The target was a putative CheA signal transduction histidine kinase from Trichlorobacter, of which the sequence may represent one domain: MDKAAVLDQDYLRVNYHQAGFSYLLPEILALFRRQAAIYLQSIEQHLMQANLHELALEAHTLKGAAGSVGAAALAQIAQHLEETVPDSDIAAVTLLVDSLREITDRTDAAITAELARLAAETDDTLDHI
The binder was a minibinder of 76 residues, and its starting sequence was: MTPKERLIQGLREQIVYVDAAAARGELSKPGEVRLLQENLDIALAKAEAATTEAELDWLEFILQVIIEKTERLRIN

A model of the two together, with the target as the first chain:
Amino acid sequence: MDKAAVLDQDYLRVNYHQAGFSYLLPEILALFRRQAAIYLQSIEQHLMQANLHELALEAHTLKGAAGSVGAAALAQIAQHLEETVPDSDIAAVTLLVDSLREITDRTDAAITAELARLAAETDDTLDHI
Amino acid sequence: MTPKERLIQGLREQIVYVDAAAARGELSKPGEVRLLQENLDIALAKAEAATTEAELDWLEFILQVIIEKTERLRIN
């Protein structure tokens, strides 16, 4: 199966930089990382309460948010989670939530690196002016 | 109202809000205000052309960020 990118650089280039939204991108990434943490905590809470329907709703929302910033690996695992809930397989759902936590941590690290890169590009631009 | 119509209304309201706040001298950093205004125009054009739920969700995310940045530019 395909390994989705943790943070898709071509997606960011096309949908933010080329689209004219470079100015907004740092705050967009910051907002997403805050939302992803909230969605993860909510998903884990629903799992502990066996509220699988609500868990699937949160996974659907997380999938959309991750897709909006090119967090493809997160979007993929959120989709698998959403698709698995109808099977009512608690063990399978638990494994996917564990993977979601790991992928969220990796995505957060990638966002930190991207924000550092964007800050360096801004400094270079100011040096030319 | 449909999700697309709500998004377009939100974008138009934010455009009016930013323009009025800037005209009244309530926003700092004029260069950033111009960038917000440009990004709002781009987002509105894309919202009007949008055909999928994914595009609308993405532009809602864009609008949310623009609203937050606008408030951070307010002079208090």

The starting design met the target through its second and third helices. On the target, the site ran from Asn15 and Tyr16 through Gly20, Phe21, Tyr23 and Leu24 to Glu27, Ile28, Leu31, Phe32, Arg34 and Gln35, with Ser68 and Val69 alongside. It was thus largely nonpolar and aromatic, with charge at Glu27 and Arg34. Binder helix 2 lay over Phe21 and Tyr23. Helix 3 placed Trp58, Phe61, Ile62 and Val65 on the nonpolar surface, while its Glu68, Lys69 and Arg72 faced the charged residues. All structures were computed models, and every stated effect on binding came from a computed interface score, not from an experiment.

The first step tested Ala43Leu, in the middle of binder helix 2. Predicted binding was reduced, so the starting design remained the best. Ala43 had packed against target Phe21, and Leu43 did the same without reaching any further target residue. Around it, binder Glu32 lost its hydrogen bond to Tyr23 and Asn39 its contact with Leu24, although Asn39 gained a hydrogen bond to Tyr23. The larger side chain may have disturbed its neighbors, but the contacts explain the result only in part.

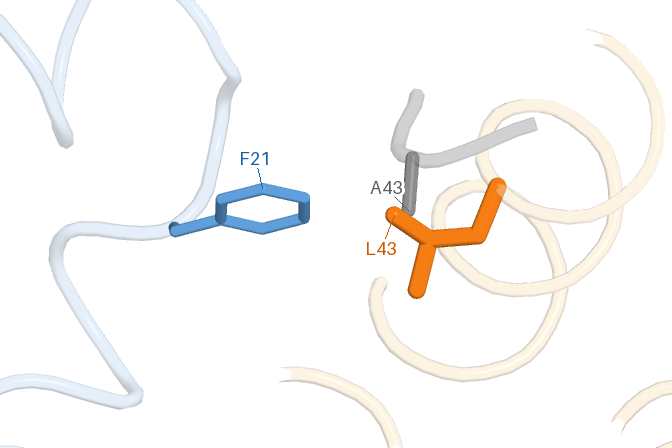
Ala43Leu beside target Phe21, with the old side chain in gray, the new one in orange and the target in blue. Each close-up shows one of several predicted models, with close polar atoms joined by dashes; a bond that most other predictions lack is treated as absent in the text.

The second step tried Ile42Arg, one position earlier on the same helix. The edit was superior by the score and was carried forward. Ile42 had rested on target Gly20 and Phe21. Arg42 kept both contacts and added a side-chain hydrogen bond to the backbone of Gly20, something a purely nonpolar isoleucine cannot offer. That added polar contact probably accounts for some of the gain.

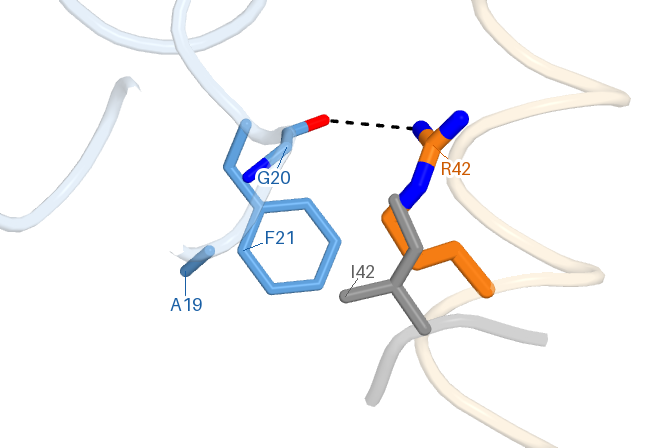
Ile42Arg near target Ala19, Gly20 and Phe21.

In the third step, Leu35Phe/Trp58Ile/Lys69Arg combined one edit on helix 2 with two on helix 3. The trio was predicted to bind far worse, and the best design so far was retained. Phe35 still packed on target Tyr23, and Arg69 preserved the salt bridge to Glu27. Ile58, however, gave up tryptophan's hydrogen bond to Tyr16 and its contacts with Ala19 and Phe21, and Glu32 lost its side-chain contacts with Tyr23. The smaller, nonpolar isoleucine may have contributed, but the three effects could not be separated.

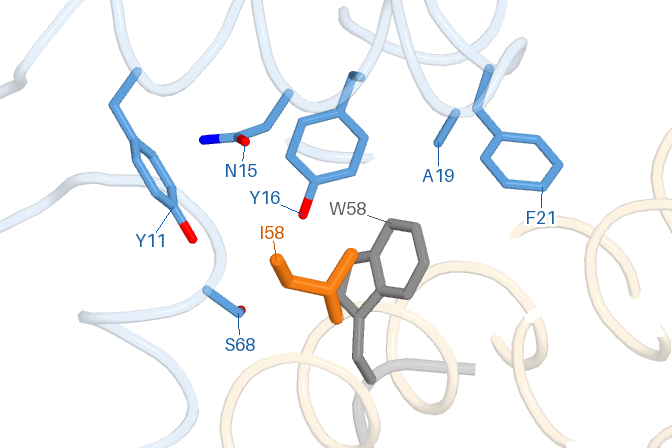
Trp58Ile among target Tyr16, Ala19, Phe21 and Ser68.

The fourth step examined Lys46Gln, toward the end of the contacting stretch of helix 2. Predicted binding was essentially unchanged, and Lys46 stayed. Both side chains made a hydrogen bond to the backbone of target Ala19 and packed on Phe21; only the packing on Ala19 was lost. Since glutamine is also polar, it could plausibly replace lysine here without needing the positive charge.

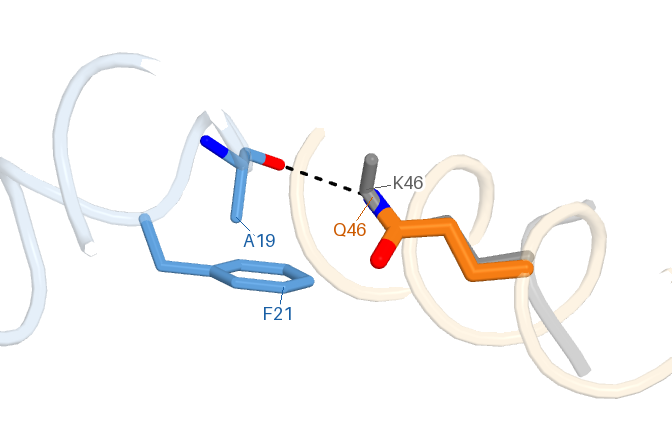
Lys46Gln beside target Ala19 and Phe21.

The fifth step shortened a side chain on helix 3 with Val65Ala. This was predicted to be harmless, but it brought no advance and was not carried forward. Val65 had packed on target Leu24, Glu27, Ile28 and Leu31, whereas Ala65 kept only Glu27 and Ile28. Binder Phe61 meanwhile gained contact with Phe32, which may have offset part of the lost nonpolar packing.

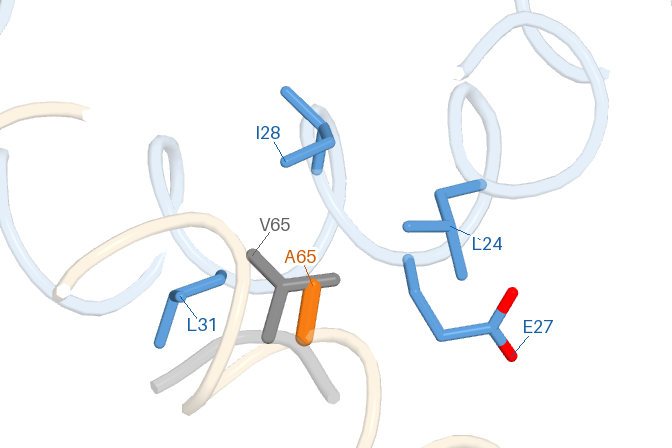
Val65Ala near target Leu24, Glu27, Ile28 and Leu31.

The sixth step replaced a charged residue on helix 2 by Glu32Leu. By the score the edit was far inferior, and Glu32 was kept. Glu32 had bonded to target Tyr23 through both its backbone and its side chain, while also packing on the ring. Leu32 retained the packing alone. Leucine's side chain cannot form hydrogen bonds, which probably mattered beside the tyrosine. The hydrogen bond from Arg42 to Gly20 also disappeared in this model.

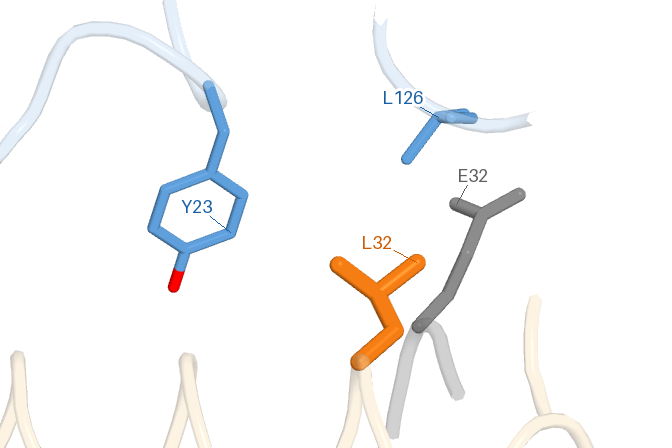
Glu32Leu at target Tyr23.

The seventh step joined Glu32Thr/Asn39Asp/Ile62Ala, two edits on helix 2 and one on helix 3. Predicted binding fell sharply, and the best design so far did not change. Before the edits, Glu32 bonded to target Tyr23, Asn39 packed on Phe21 and Leu24, and Ile62 packed on Phe21 and Ile28. The model of the variant was too uncertain for its contacts to be read, so the contacts could not explain the loss or assign it to one edit. Alanine's smaller nonpolar surface at position 62 was one possible contributor.

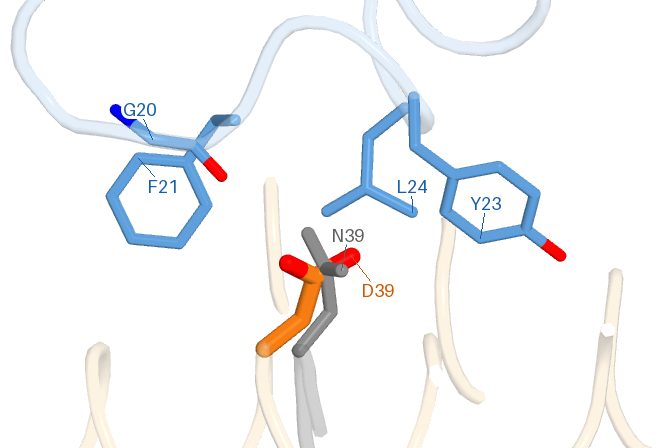
Asn39Asp in the neighborhood of target Phe21 and Leu24.

The eighth step placed an aromatic residue on helix 3 with Ile62Tyr. It was predicted to be strongly harmful and was set aside. Tyr62 kept the contacts of Ile62 with target Phe21 and Ile28 and even added Leu24. Across the interface, though, Asn39 lost its packing on Phe21 and Leu24, and Ala43 lost Phe21. The bulkier ring may therefore have displaced helix 2 from its place on the target.

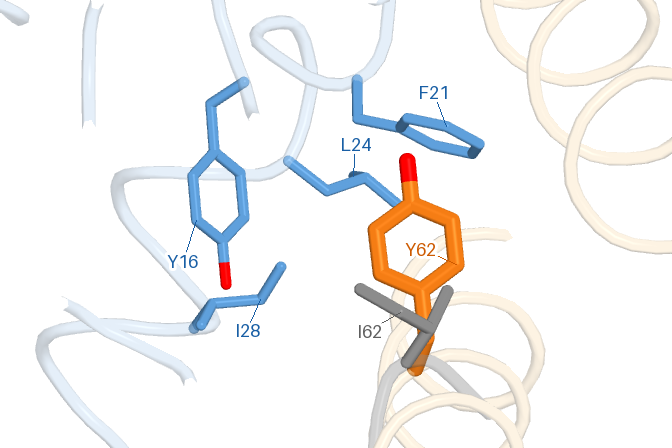
Ile62Tyr near target Phe21, Leu24 and Ile28.

The ninth step made helix 2 more nonpolar through Leu36Phe/Arg42Leu/Lys46Val. The combination was predicted to bind far worse, and none of it was kept. Phe36 held on to target Tyr23 and gained Leu24. Leu42 lost the hydrogen bond to Gly20 and the packing on Phe21, while Val46 lost its bond to Ala19 and had only marginal contact left. Loss of polar side chains near Gly20 may have contributed, though the edits were not tested apart.

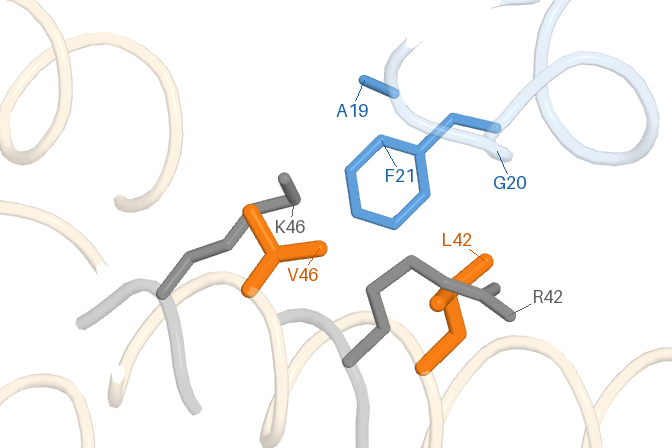
Arg42Leu and Lys46Val beside target Ala19, Gly20 and Phe21.

The tenth step tested Leu35Tyr/Ile62Ser/Glu68Leu, spread over both helices. Predicted binding was greatly reduced, leaving the best design so far in place. Previously Leu35 had packed on target Tyr23, Ile62 on Phe21 and Ile28, and Glu68 had formed a salt bridge with Arg34. An uncharged leucine cannot form that salt bridge, which may have added to the loss. No reliable arrangement was predicted for the variant, however, so its contacts could not settle the cause.

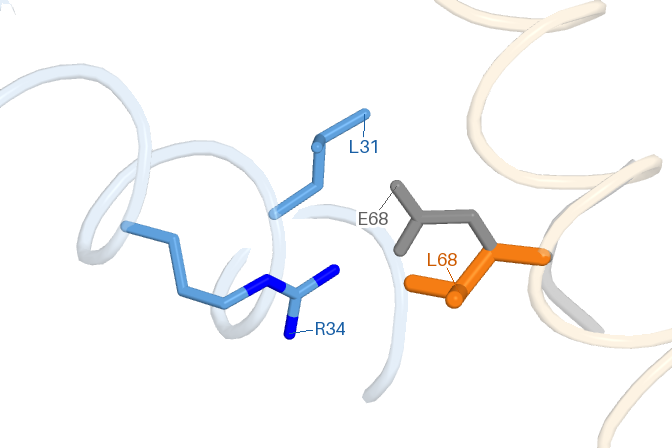
Glu68Leu, laid onto the pose of the earlier design, near target Leu31 and Arg34.

The eleventh step combined Asn39Phe/Arg42Tyr on helix 2 with Gln64Met on helix 3. The trio was far inferior by the score and was not adopted. Phe39 still packed on target Phe21 and Leu24, and Met64 still touched Leu31. Tyr42 kept Phe21 but lost Gly20 along with its hydrogen bond, and Glu32 lost its side-chain contacts with Tyr23. Two added aromatic rings may have crowded helix 2, but no single edit could be blamed.

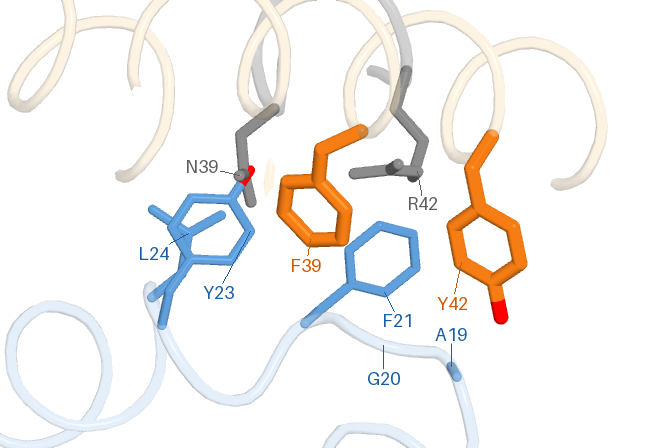
Asn39Phe and Arg42Tyr near target Gly20, Phe21 and Leu24.

The twelfth step brought together Leu36Ile/Trp58Arg/Val65Ala. It was predicted to bind better, and all three edits were carried forward. Ile36 stayed on target Tyr23. Arg58 exchanged the contacts of Trp58 with Ala19 and Phe21 for packing on Tyr11 and Asn15, with hydrogen bonds to both, and remained on Tyr16. Ala65 again kept only Glu27 and Ile28. Because Val65Ala alone had been neutral, the gain probably lay with the other two edits or with the combination; arginine's ability to bond with polar neighbors was a plausible part of it.

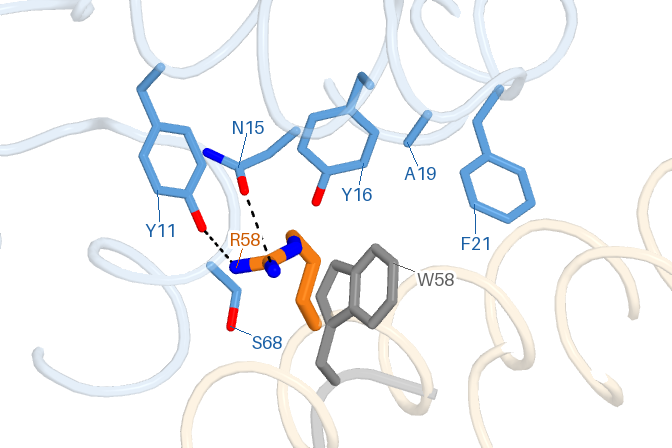
Trp58Arg among target Tyr11, Asn15 and Tyr16.

The thirteenth step added Pro3Arg/Lys46Gln/Phe61Met, one edit on each binder helix. Predicted binding was improved again, and this variant became the best design so far. Residue 3 had no steady target contact before or after. Gln46 bonded to the backbone of target Ala19 and packed on Phe21, much as in the earlier neutral test. Met61 replaced the ring of Phe61 on Leu31, Phe32, Gln35 and Val69, exchanging Ile28 for Ala65. Methionine's flexible nonpolar chain may have suited this surface, but its effect was not isolated from that of Arg3.

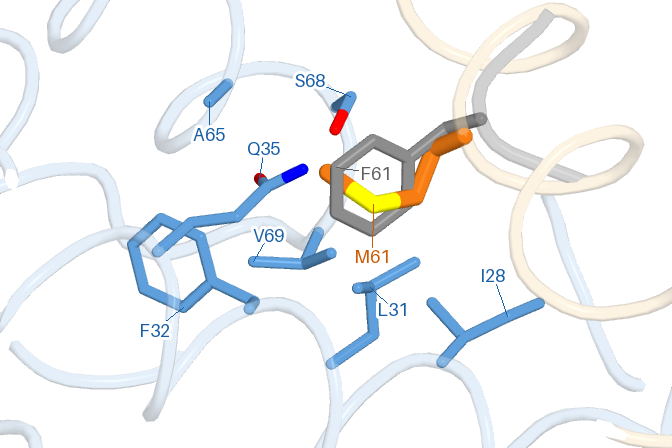
Phe61Met over target Leu31, Phe32, Gln35, Ala65 and Val69.

The fourteenth step revisited helix 2 with Gln46Ile. The score barely distinguished it from its parent, and Gln46 was kept. Ile46 packed on target Phe21 as before but lost the hydrogen bond to the backbone of Ala19. Nonpolar packing on Phe21 may have been enough at this position.

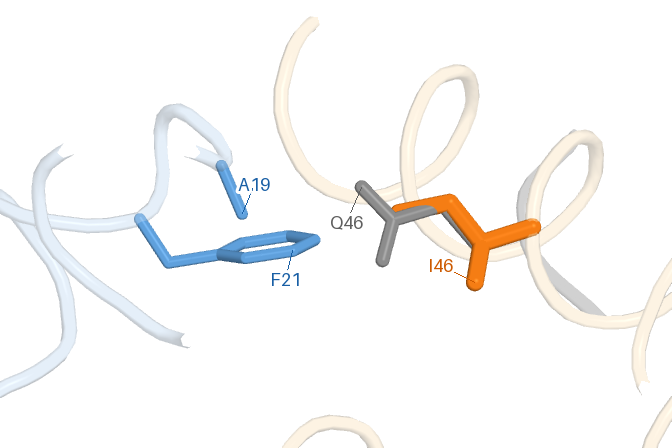
Gln46Ile near target Ala19 and Phe21.

The fifteenth step applied Ile36Leu/Arg58Trp/Ala65Val, restoring three starting residues. The result was predicted to be far worse, and the best design so far stood. Trp58 regained its hydrogen bond to target Tyr16 and its contacts with Ala19 and Phe21, and Val65 recovered Leu24 and Leu31. Even so, Met61 lost Leu31 and Phe32. More nonpolar contact at positions 58 and 65 evidently did not compensate, perhaps because the larger side chains fitted poorly with Met61.

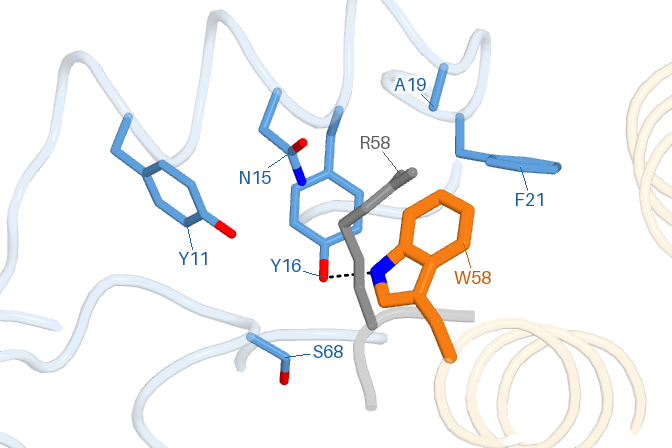
Arg58Trp among target Asn15, Tyr16, Ala19, Phe21 and Ser68.

The sixteenth step tested Leu35Lys/Ala43Leu/Ile66Leu. Predicted binding was unchanged within the score's resolution, so the edits were not carried forward. Lys35 still packed on target Tyr23, Leu43 on Phe21 and Leu66 on Leu24. The preserved contacts agreed with the neutral outcome. Ala43Leu had scored worse alone in the starting design, so its cost may have depended on the surroundings or been offset here.

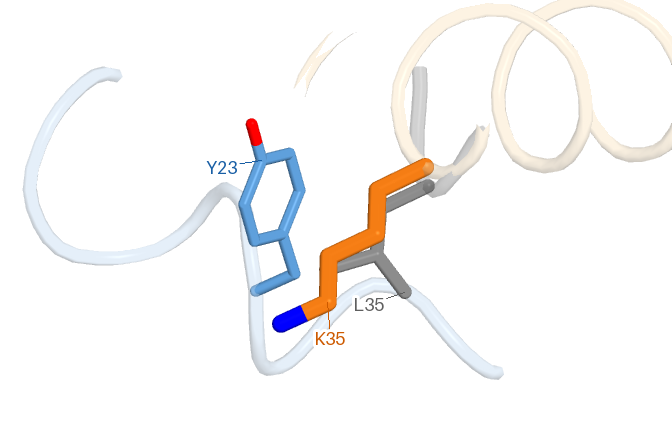
Leu35Lys beside target Tyr23.

The best design overall was the variant from the thirteenth step, predicted to bind far better than the starting design: MTRKERLIQGLREQIVYVDAAAARGELSKPGEVRLIQENLDRALAQAEAATTEAELDRLEMILQAIIEKTERLRIN

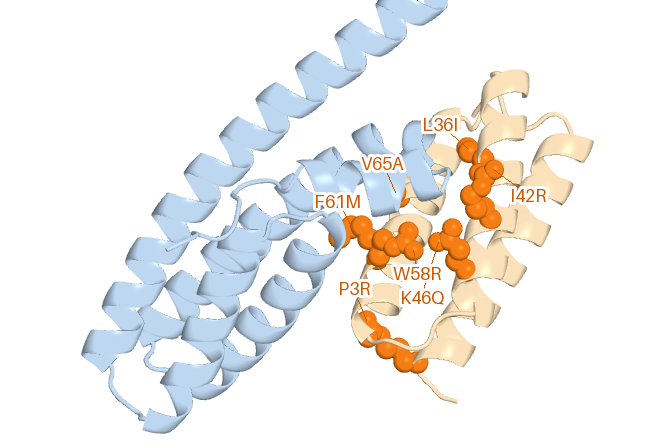
The whole complex, with the target in pale blue, the binder in pale orange and the side chains that differ from the start shown as orange spheres.

Taken together, the predictions favored a binder that covered the target's nonpolar surface while answering its polar groups. On helix 2, position 32 called for a glutamate bonded to target Tyr23; leucine there was strongly unfavorable. Position 42 favored arginine, which touched Phe21 and bonded to the backbone of Gly20. Asn39 was best left alone, although its replacements were tested only in combinations. Position 46 was tolerant, accepting lysine, glutamine or isoleucine over Phe21.

On helix 3, position 62 needed a medium-sized nonpolar side chain such as isoleucine against Phe21; tyrosine was harmful, and alanine and serine appeared only in combinations that failed. Arginine at 58, near Asn15 and Tyr16, and methionine at 61, over Leu31, Phe32 and Val69, belonged to the improved designs, though neither was tested alone. Alanine sufficed at 65. Glu68 opposite Arg34, and a positive charge at 69 and 72 near Glu27, matched the target's charges and were sensible to keep. The predictions advised against giving up the polar contacts at Tyr23 and Gly20, and against adding bulk at position 62.